Interviewer: Which surface does this minibinder cover on its target, the alphaproteobacterial ribosomal silencing factor RsfS?

The target: MQPRDSADVVLDLILKRLDDMKAEETVTIDLRGKSAFSDYMVITTGRSNRHVGSLAETVAKGLKESGNKKLHIEGLPNCDWVLIDTGEVIVHVFRPEVREFYNLERLWTQSPGDDKIELKAV

The starting binder: MSEEEEEELRRMRYEAIRAFYDAFDAVPRLARAGGGYSKEEIQEMFEQIYKEYMYVLEKLAER

The two are predicted to dock like this:
């Protein structure tokens, strides 16, 4: 069983908060059908360490206020790269040069078993 | 599933994510300390870390 509505709600919350705080170049990767550990991955950019920290903080705050009790954050307080695991969605907030260096988008777009990504109706 | 089993699975996921983050974070430090890694070698390190930890995360998620 896939709680698609729950993951979509979490994703929408994250994307709105990132947009409100002026995150740059936000990319969403649909992991359903490729991976079981999360439904989505979000990769985005903050202009500075302070901006990265603010983006991470607003996302974390929104999720905690919605009742998420399993939030996991790595990368504070340095904020070169912050990872937020919500369960349903994994969020990566990078400084620009760090994002270019890791190139996580490439790793996920090279997943085996391609072309099987379809939404499952329940 | 009991509360204890749920907490254990959360702990295992937590540790896997932390290990993944730490492994990725270590690559830039190794590249700077070694002074000899090519872009291709660095990408291979990321791919190895990706494969290893994605396998772990997939197995935990099947629970």
């Amino acid at each position: 069983m896939q709680p698609r509505d729950s993951a979509d709600v979490v994703l929408d919350l994250i994307l709105k908060r990132l947009d409100d705080m002026k995150a740059e170049e936000t990319v969403t990767i649909d992991l359903r059908g490729k991976s079981a550990f999360s439904d989505y991955m979000v990769i985005t950019t903050g202009r500075s360490n302070r901006h990265v920290g603010s983006l991470a903080e607003t996302v974390a705050k929104g999720l905690k206020e919605s009742g998420n009790k399993k939030l996991h954050i790595e990368g504070l307080p340095n904020c070169d790269w912050v990872l937020i695991d919500t369960g349903e969605v994994i969020v990566h907030v990078f400084r620009p040069e760090v994002r270019e260096f890791y190139n996580l988008e490439r790793l996920w777009t090279q997943s085996p078993g391609d072309d099987k990504i379809e939404l499952k109706a329940v | 599933m009991s509360e204890e089993e749920e907490e254990e699975l959360r702990r295992m996921r937590y540790e896997a994510i932390r290990a993944f983050y730490d492994a990725f974070d270590a690559v830039p430090r190794l590249a700077r300390a070694g002074g000899g890694y090519s872009k291709e070698e660095i990408q291979e390190m990321f791919e190895q870390i990706y494969k290893e930890y994605m396998y772990v995360l997939e197995k935990l998620a099947e629970r």

Designer: Its two helices cover the face of several strands, an adjoining helical patch rich in aromatics and leucines, and nearby loops. Every structure and binding effect here is a computed prediction, not a measurement.

Interviewer: Is binding gained or reduced by changing the binder's Arg18 to Tyr?

Designer: Reduced, in the prediction. Arg18, on the first helix, forms a salt bridge with target Glu74. Tyrosine still touches that residue but lacks the positive charge, which probably explains the loss.

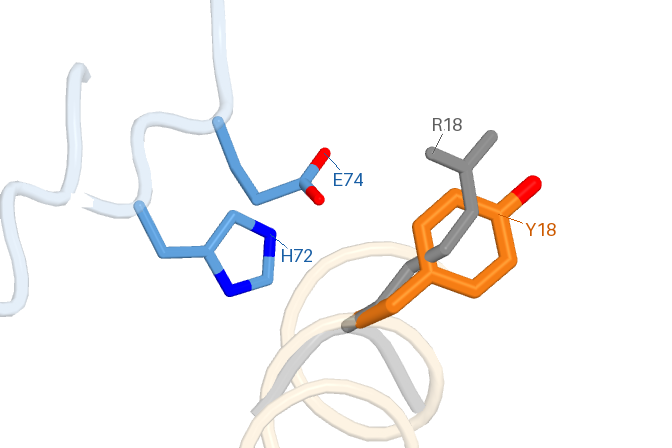
Arg18 to Tyr, with the old side chain gray, the new one orange, and target His72 and Glu74 blue. Dashes in these pictures mark polar contacts in a single prediction; the text counts only contacts that most of the models share.

Interviewer: Would I regret ordering Glu47 to Tyr?

Designer: Probably; predicted binding worsens. Glu47, on the second helix, rests against target Leu107. The mutant cannot be placed reliably, so a poorly fitting ring is only a guess.

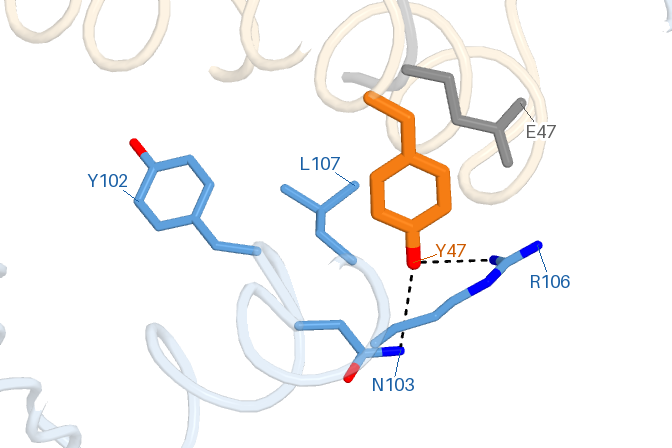
Glu47 to Tyr, near target Arg106 and Leu107.

Interviewer: Should I prioritize Tyr21 to Lys?

Designer: No, modelled binding falls. Tyr21 lies across target Glu74, Gly75, Trp81 and Leu83. Lysine keeps its hydrogen bond to the Trp81 backbone, but the binder shifts and its Phe24 loses contacts. A ring may seat better here than a flexible, charged chain.

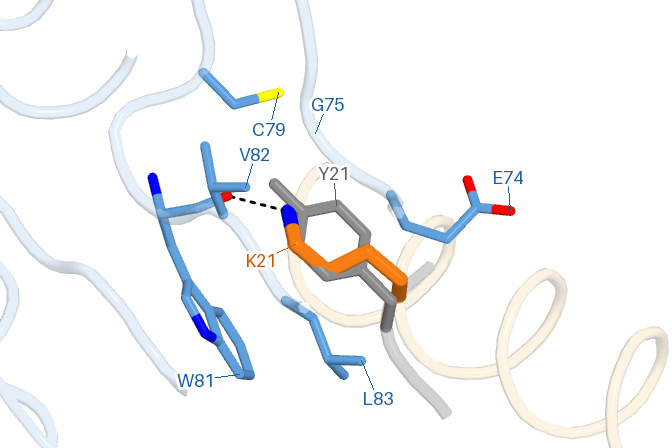
Tyr21 to Lys, with target Glu74, Trp81 and Leu83.

Interviewer: How does Leu57 to Pro compare with the baseline?

Designer: Its predicted affinity falls short. Leu57 leans on target Phe37, and the mutant's placement is uncertain. Proline lacks a backbone amide hydrogen and probably disrupts the second helix.

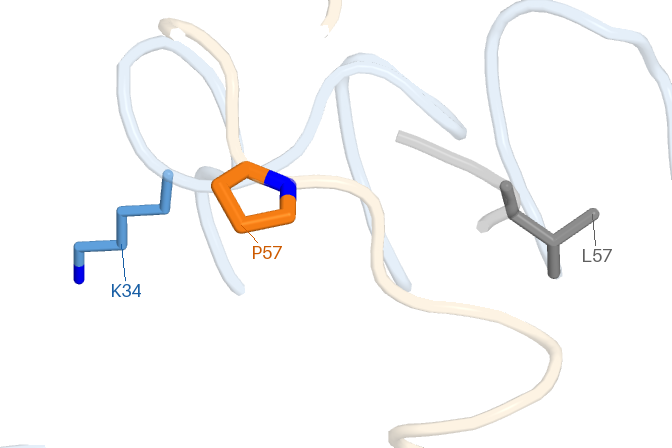
Leu57 to Pro near target Lys34, with the old binder overlaid on the new pose.

Interviewer: Were the binder to carry Arg18 to Pro, Glu58 to Ser and Ala61 to Leu, how would it fare?

Designer: Far worse, the prediction says. Arg18 pairs with target Glu74, while Glu58 and Ala61 hold the target loop from Ser35 to Phe37. No dependable arrangement emerges for the mutant. Proline in a helix is suspect, but the changes cannot be separated.

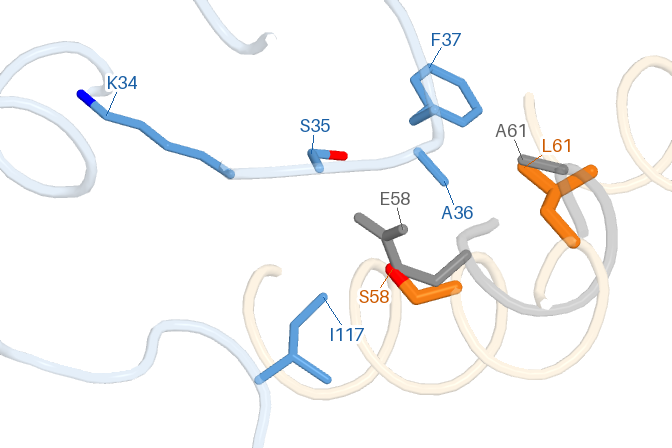
Glu58 to Ser and Ala61 to Leu, with target Ser35, Ala36 and Phe37.

Interviewer: Would Phe24 to Met make it bind any differently?

Designer: Yes, more strongly in the model, so this becomes the baseline. Methionine stays against target Trp81 and Tyr102 while giving up Leu104 and Leu107, and binder Phe20 now reaches Trp81. A flexible hydrophobic chain may let the helix settle better among these rings.

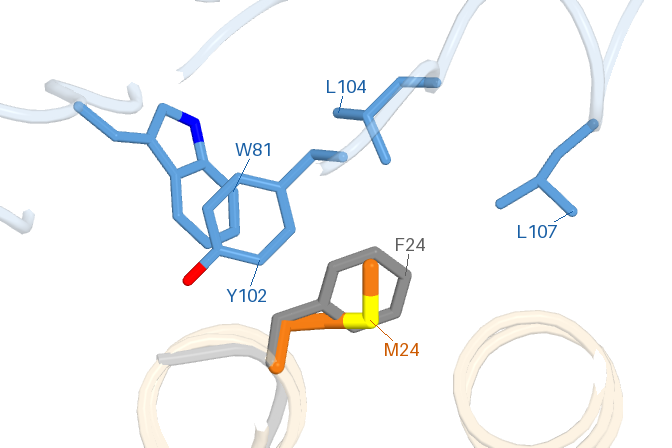
Phe24 to Met, with target Trp81, Tyr102, Leu104 and Leu107.

Interviewer: Is binding gained or reduced with Pro28 to Arg and Phe46 to Lys?

Designer: Gained, as predicted, and both carry forward. Arg28 keeps proline's contacts with target Phe101 and Tyr102, adds Val98, and forms a salt bridge with Asp80. Lys46 loses Tyr102 but still lies against Phe101 and hydrogen-bonds to its backbone. Both long chains combine packing with a polar tip, though either could drive the gain.

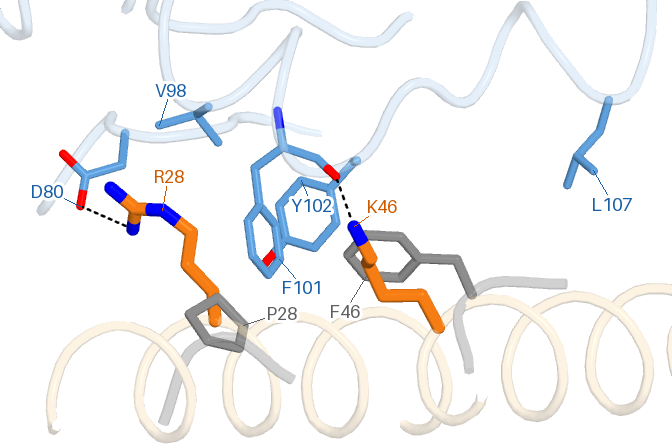
Pro28 to Arg and Phe46 to Lys, with target Asp80, Phe101 and Tyr102.

Interviewer: Would I regret ordering Tyr21 to His, Glu52 to Asp and Met54 to Val together?

Designer: No, predicted binding improves, and all three join the baseline. His21 keeps target Glu74 and Trp81, including the backbone hydrogen bond, but releases Gly75 and Leu83. Val54 meets target Phe37 and Trp108 as methionine does, and neither residue at 52 makes lasting contact. The contacts don't single out a cause.

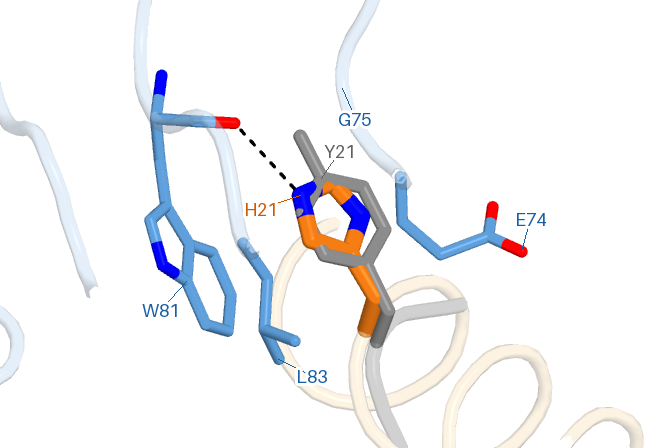
Tyr21 to His, with target Glu74, Gly75, Trp81 and Leu83.

Interviewer: Should I prioritize Gln43 to Glu, Tyr50 to Leu and Lys59 to Glu?

Designer: No particular reason; computed binding is about the same, and the baseline stays. Leu50 keeps target Leu107 but loses tyrosine's reach to Leu104 and Trp108, suggesting the ring is dispensable in this combination. Binder positions 43 and 59 make little or no contact either way.

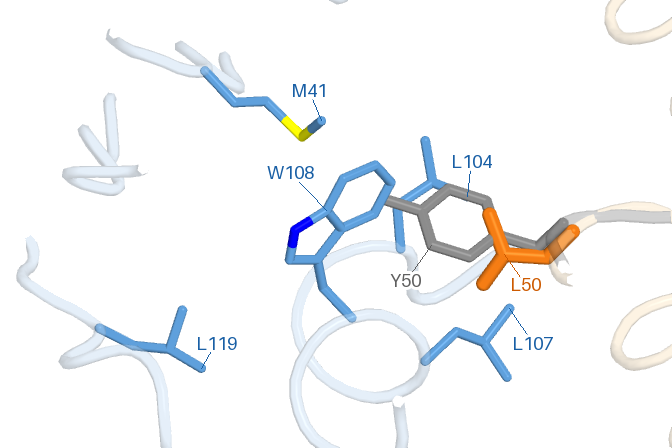
Tyr50 to Leu, with target Leu104, Leu107 and Trp108.

Interviewer: How does Ile17 to Val with Glu58 to Asn compare?

Designer: It closely matches the baseline's predicted affinity and isn't kept. Val17 stays on target Leu83, trading Asp85 for His72. Asn58 preserves hydrogen bonds to target Ser35 and the Ala36 backbone, so bonding may matter more there than charge.

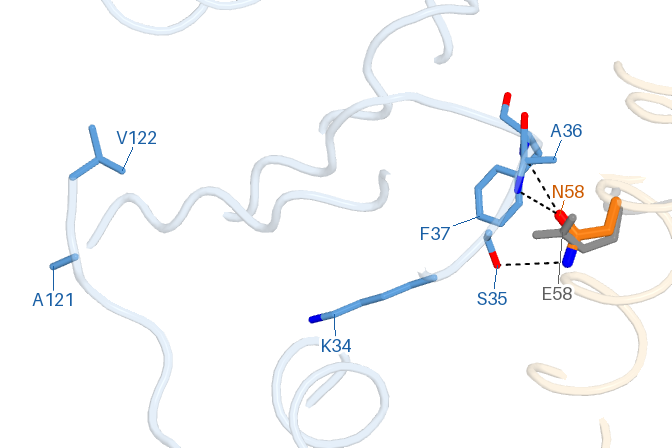
Glu58 to Asn, with target Ser35, Ala36 and Phe37.

Interviewer: How would a mutant carrying Arg10 to Trp, His21 to Leu and Glu58 to Met fare?

Designer: It is expected to bind far worse. Where Arg10 only grazes target Lys70, tryptophan makes broad contact, including His72 and Asp85. But Leu21 loses the hydrogen bond to target Trp81, and Met58 those to Ser35 and Ala36. Added packing may not make up for those bonds.

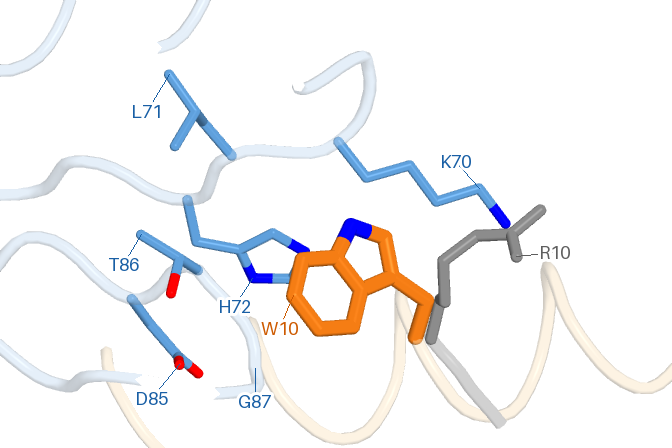
Arg10 to Trp, with target Lys70, His72 and Asp85.

Interviewer: Would Asp25 to Phe with Leu57 to Met bind any differently?

Designer: Essentially no, by prediction, so the baseline stands. Position 25 bonds to target Tyr102 through its own backbone, which phenylalanine also offers. Met57 takes over leucine's hydrophobic contact with target Phe37.

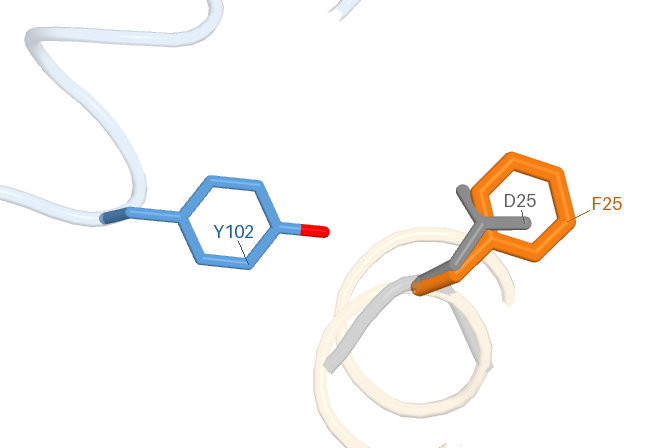
Asp25 to Phe, beside target Tyr102.

Interviewer: Is binding gained or reduced with Phe20 to Trp and Met24 to Val?

Designer: Greatly reduced, in the model. The original pair covers target Trp81, Leu83 and Tyr102, and the mutant has no trustworthy placement. Tryptophan may crowd the site, or short, branched valine may fill it poorly.

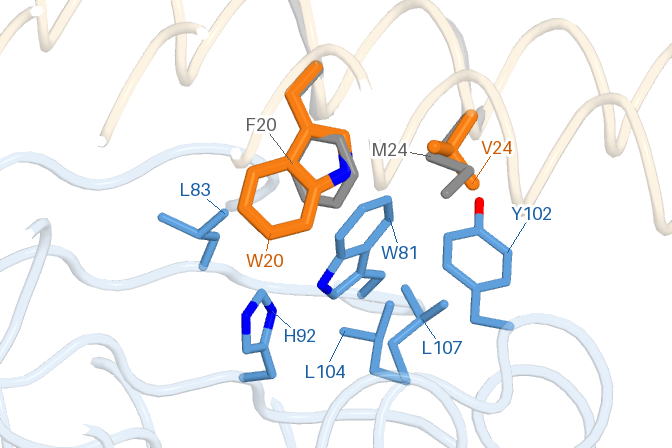
Phe20 to Trp and Met24 to Val, with target Trp81, Leu83 and Tyr102.

Interviewer: Is Glu47 to Lys something I'd regret ordering?

Designer: Not really; predicted binding barely moves, and the baseline stays. Lysine rests on target Leu107 as glutamate does. Given the tyrosine result, a slender, flexible chain seems to matter more than the sign of its charge.

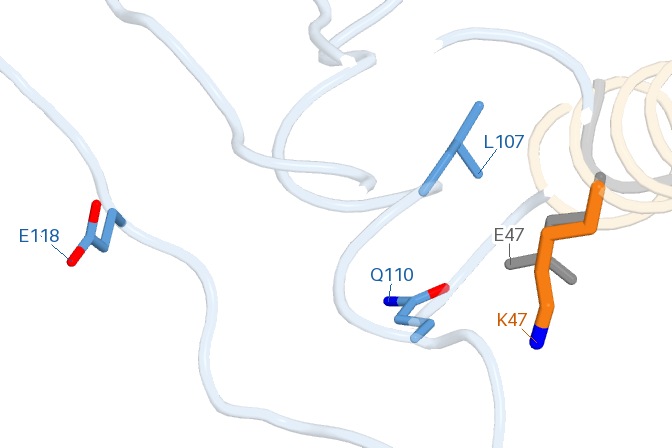
Glu47 to Lys, with target Leu107, Gln110 and Glu118.

Interviewer: Should I prioritize Tyr14 to His, Arg29 to Ala and Gln43 to Glu?

Designer: Not especially; modelled binding is about level, so they aren't adopted. His14 keeps the contact with target His72, and position 29 stays off the interface. Glu43 gains a salt bridge to target Arg106, perhaps offset by binder Glu58 losing some loop contacts.

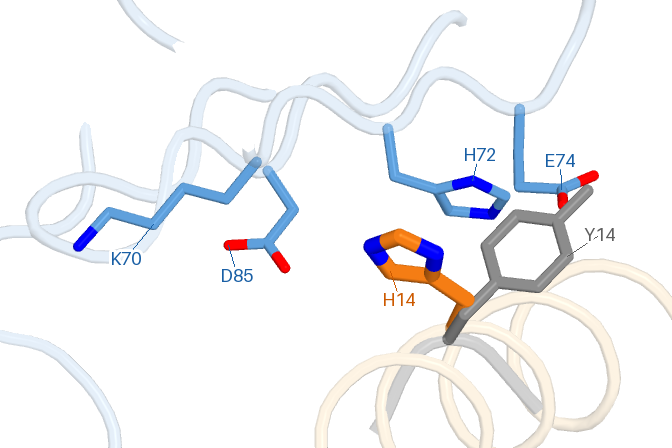
Tyr14 to His, with target His72 and Glu74.

Interviewer: How does Arg28 to Leu with Gln43 to Ala compare with the baseline?

Designer: It falls far short in predicted affinity. Leu28 still covers target Val98, Phe101 and Tyr102 but cannot pair with Asp80. Since Gln43 only brushes the target, that lost salt bridge is the likelier cause, even though binder Arg32 picks up Asp80.

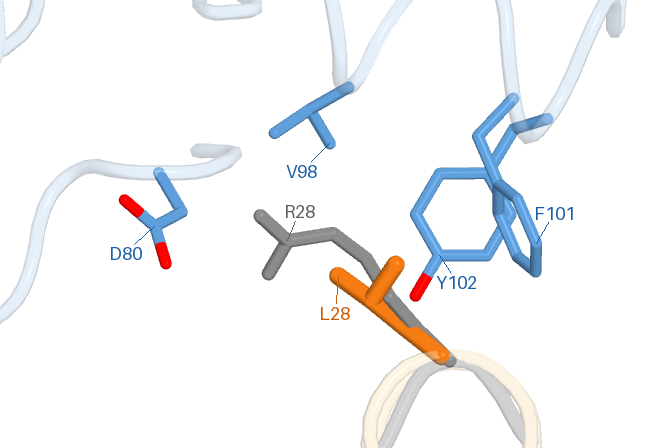
Arg28 to Leu, with target Asp80, Val98, Phe101 and Tyr102.

Interviewer: Were the binder to carry Glu58 to Lys, how would it fare?

Designer: Far worse, according to the prediction. Glu58 hydrogen-bonds to target Ser35 and the Ala36 backbone. Unlike glutamate or asparagine, lysine's charged tip cannot accept such bonds, a plausible but unconfirmed reason, since the mutant's position is unresolved.

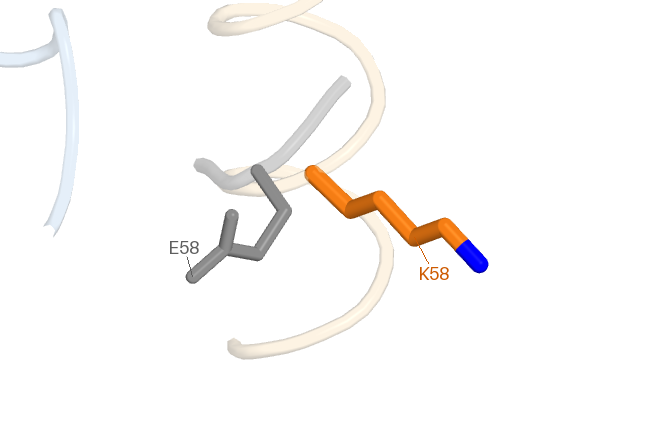
Glu58 to Lys, with the old binder overlaid on the new pose.

Interviewer: Which design comes out best overall?

Designer: The one combining Tyr21 to His, Phe24 to Met, Pro28 to Arg, Phe46 to Lys, Glu52 to Asp and Met54 to Val. It is predicted to bind far better than the start, with a confidently modelled interface.

Its sequence: MSEEEEEELRRMRYEAIRAFHDAMDAVRRLARAGGGYSKEEIQEMKEQIYKDYVYVLEKLAER

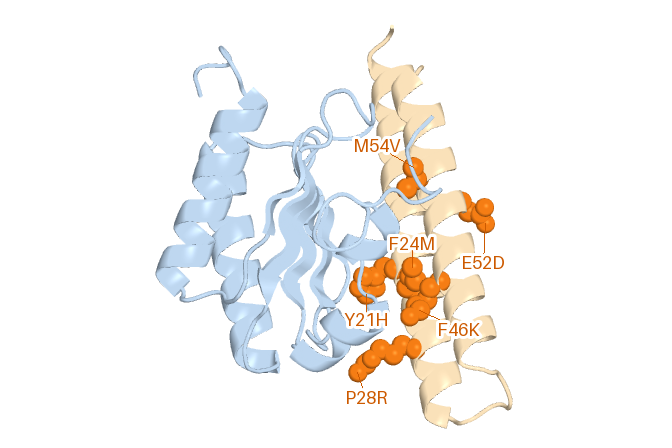
The final complex, with the target pale blue, the binder pale orange, and changed side chains as orange spheres.

Interviewer: What does this target want from a binder?

Designer: On the first helix, the predictions favor Phe20 and a flexible, hydrophobic Met24 around target Trp81, a ring at 21 that hydrogen-bonds to the Trp81 backbone, and arginines at 18 and 28 facing target Glu74 and Asp80. Binder Arg13 also pairs with target Asp85, though no mutant tests it.

On the second helix, they favor hydrophobic residues at 54 and 57 against target Phe37, a slender chain at 47, and a hydrogen-bond acceptor at 58. Lys46 suits target Phe101, at least alongside Arg28. They weigh against new helical prolines, tyrosine at 47, lysine at 21 or 58, and combinations that trade the polar contacts at 21, 28 or 58 for hydrophobic packing alone.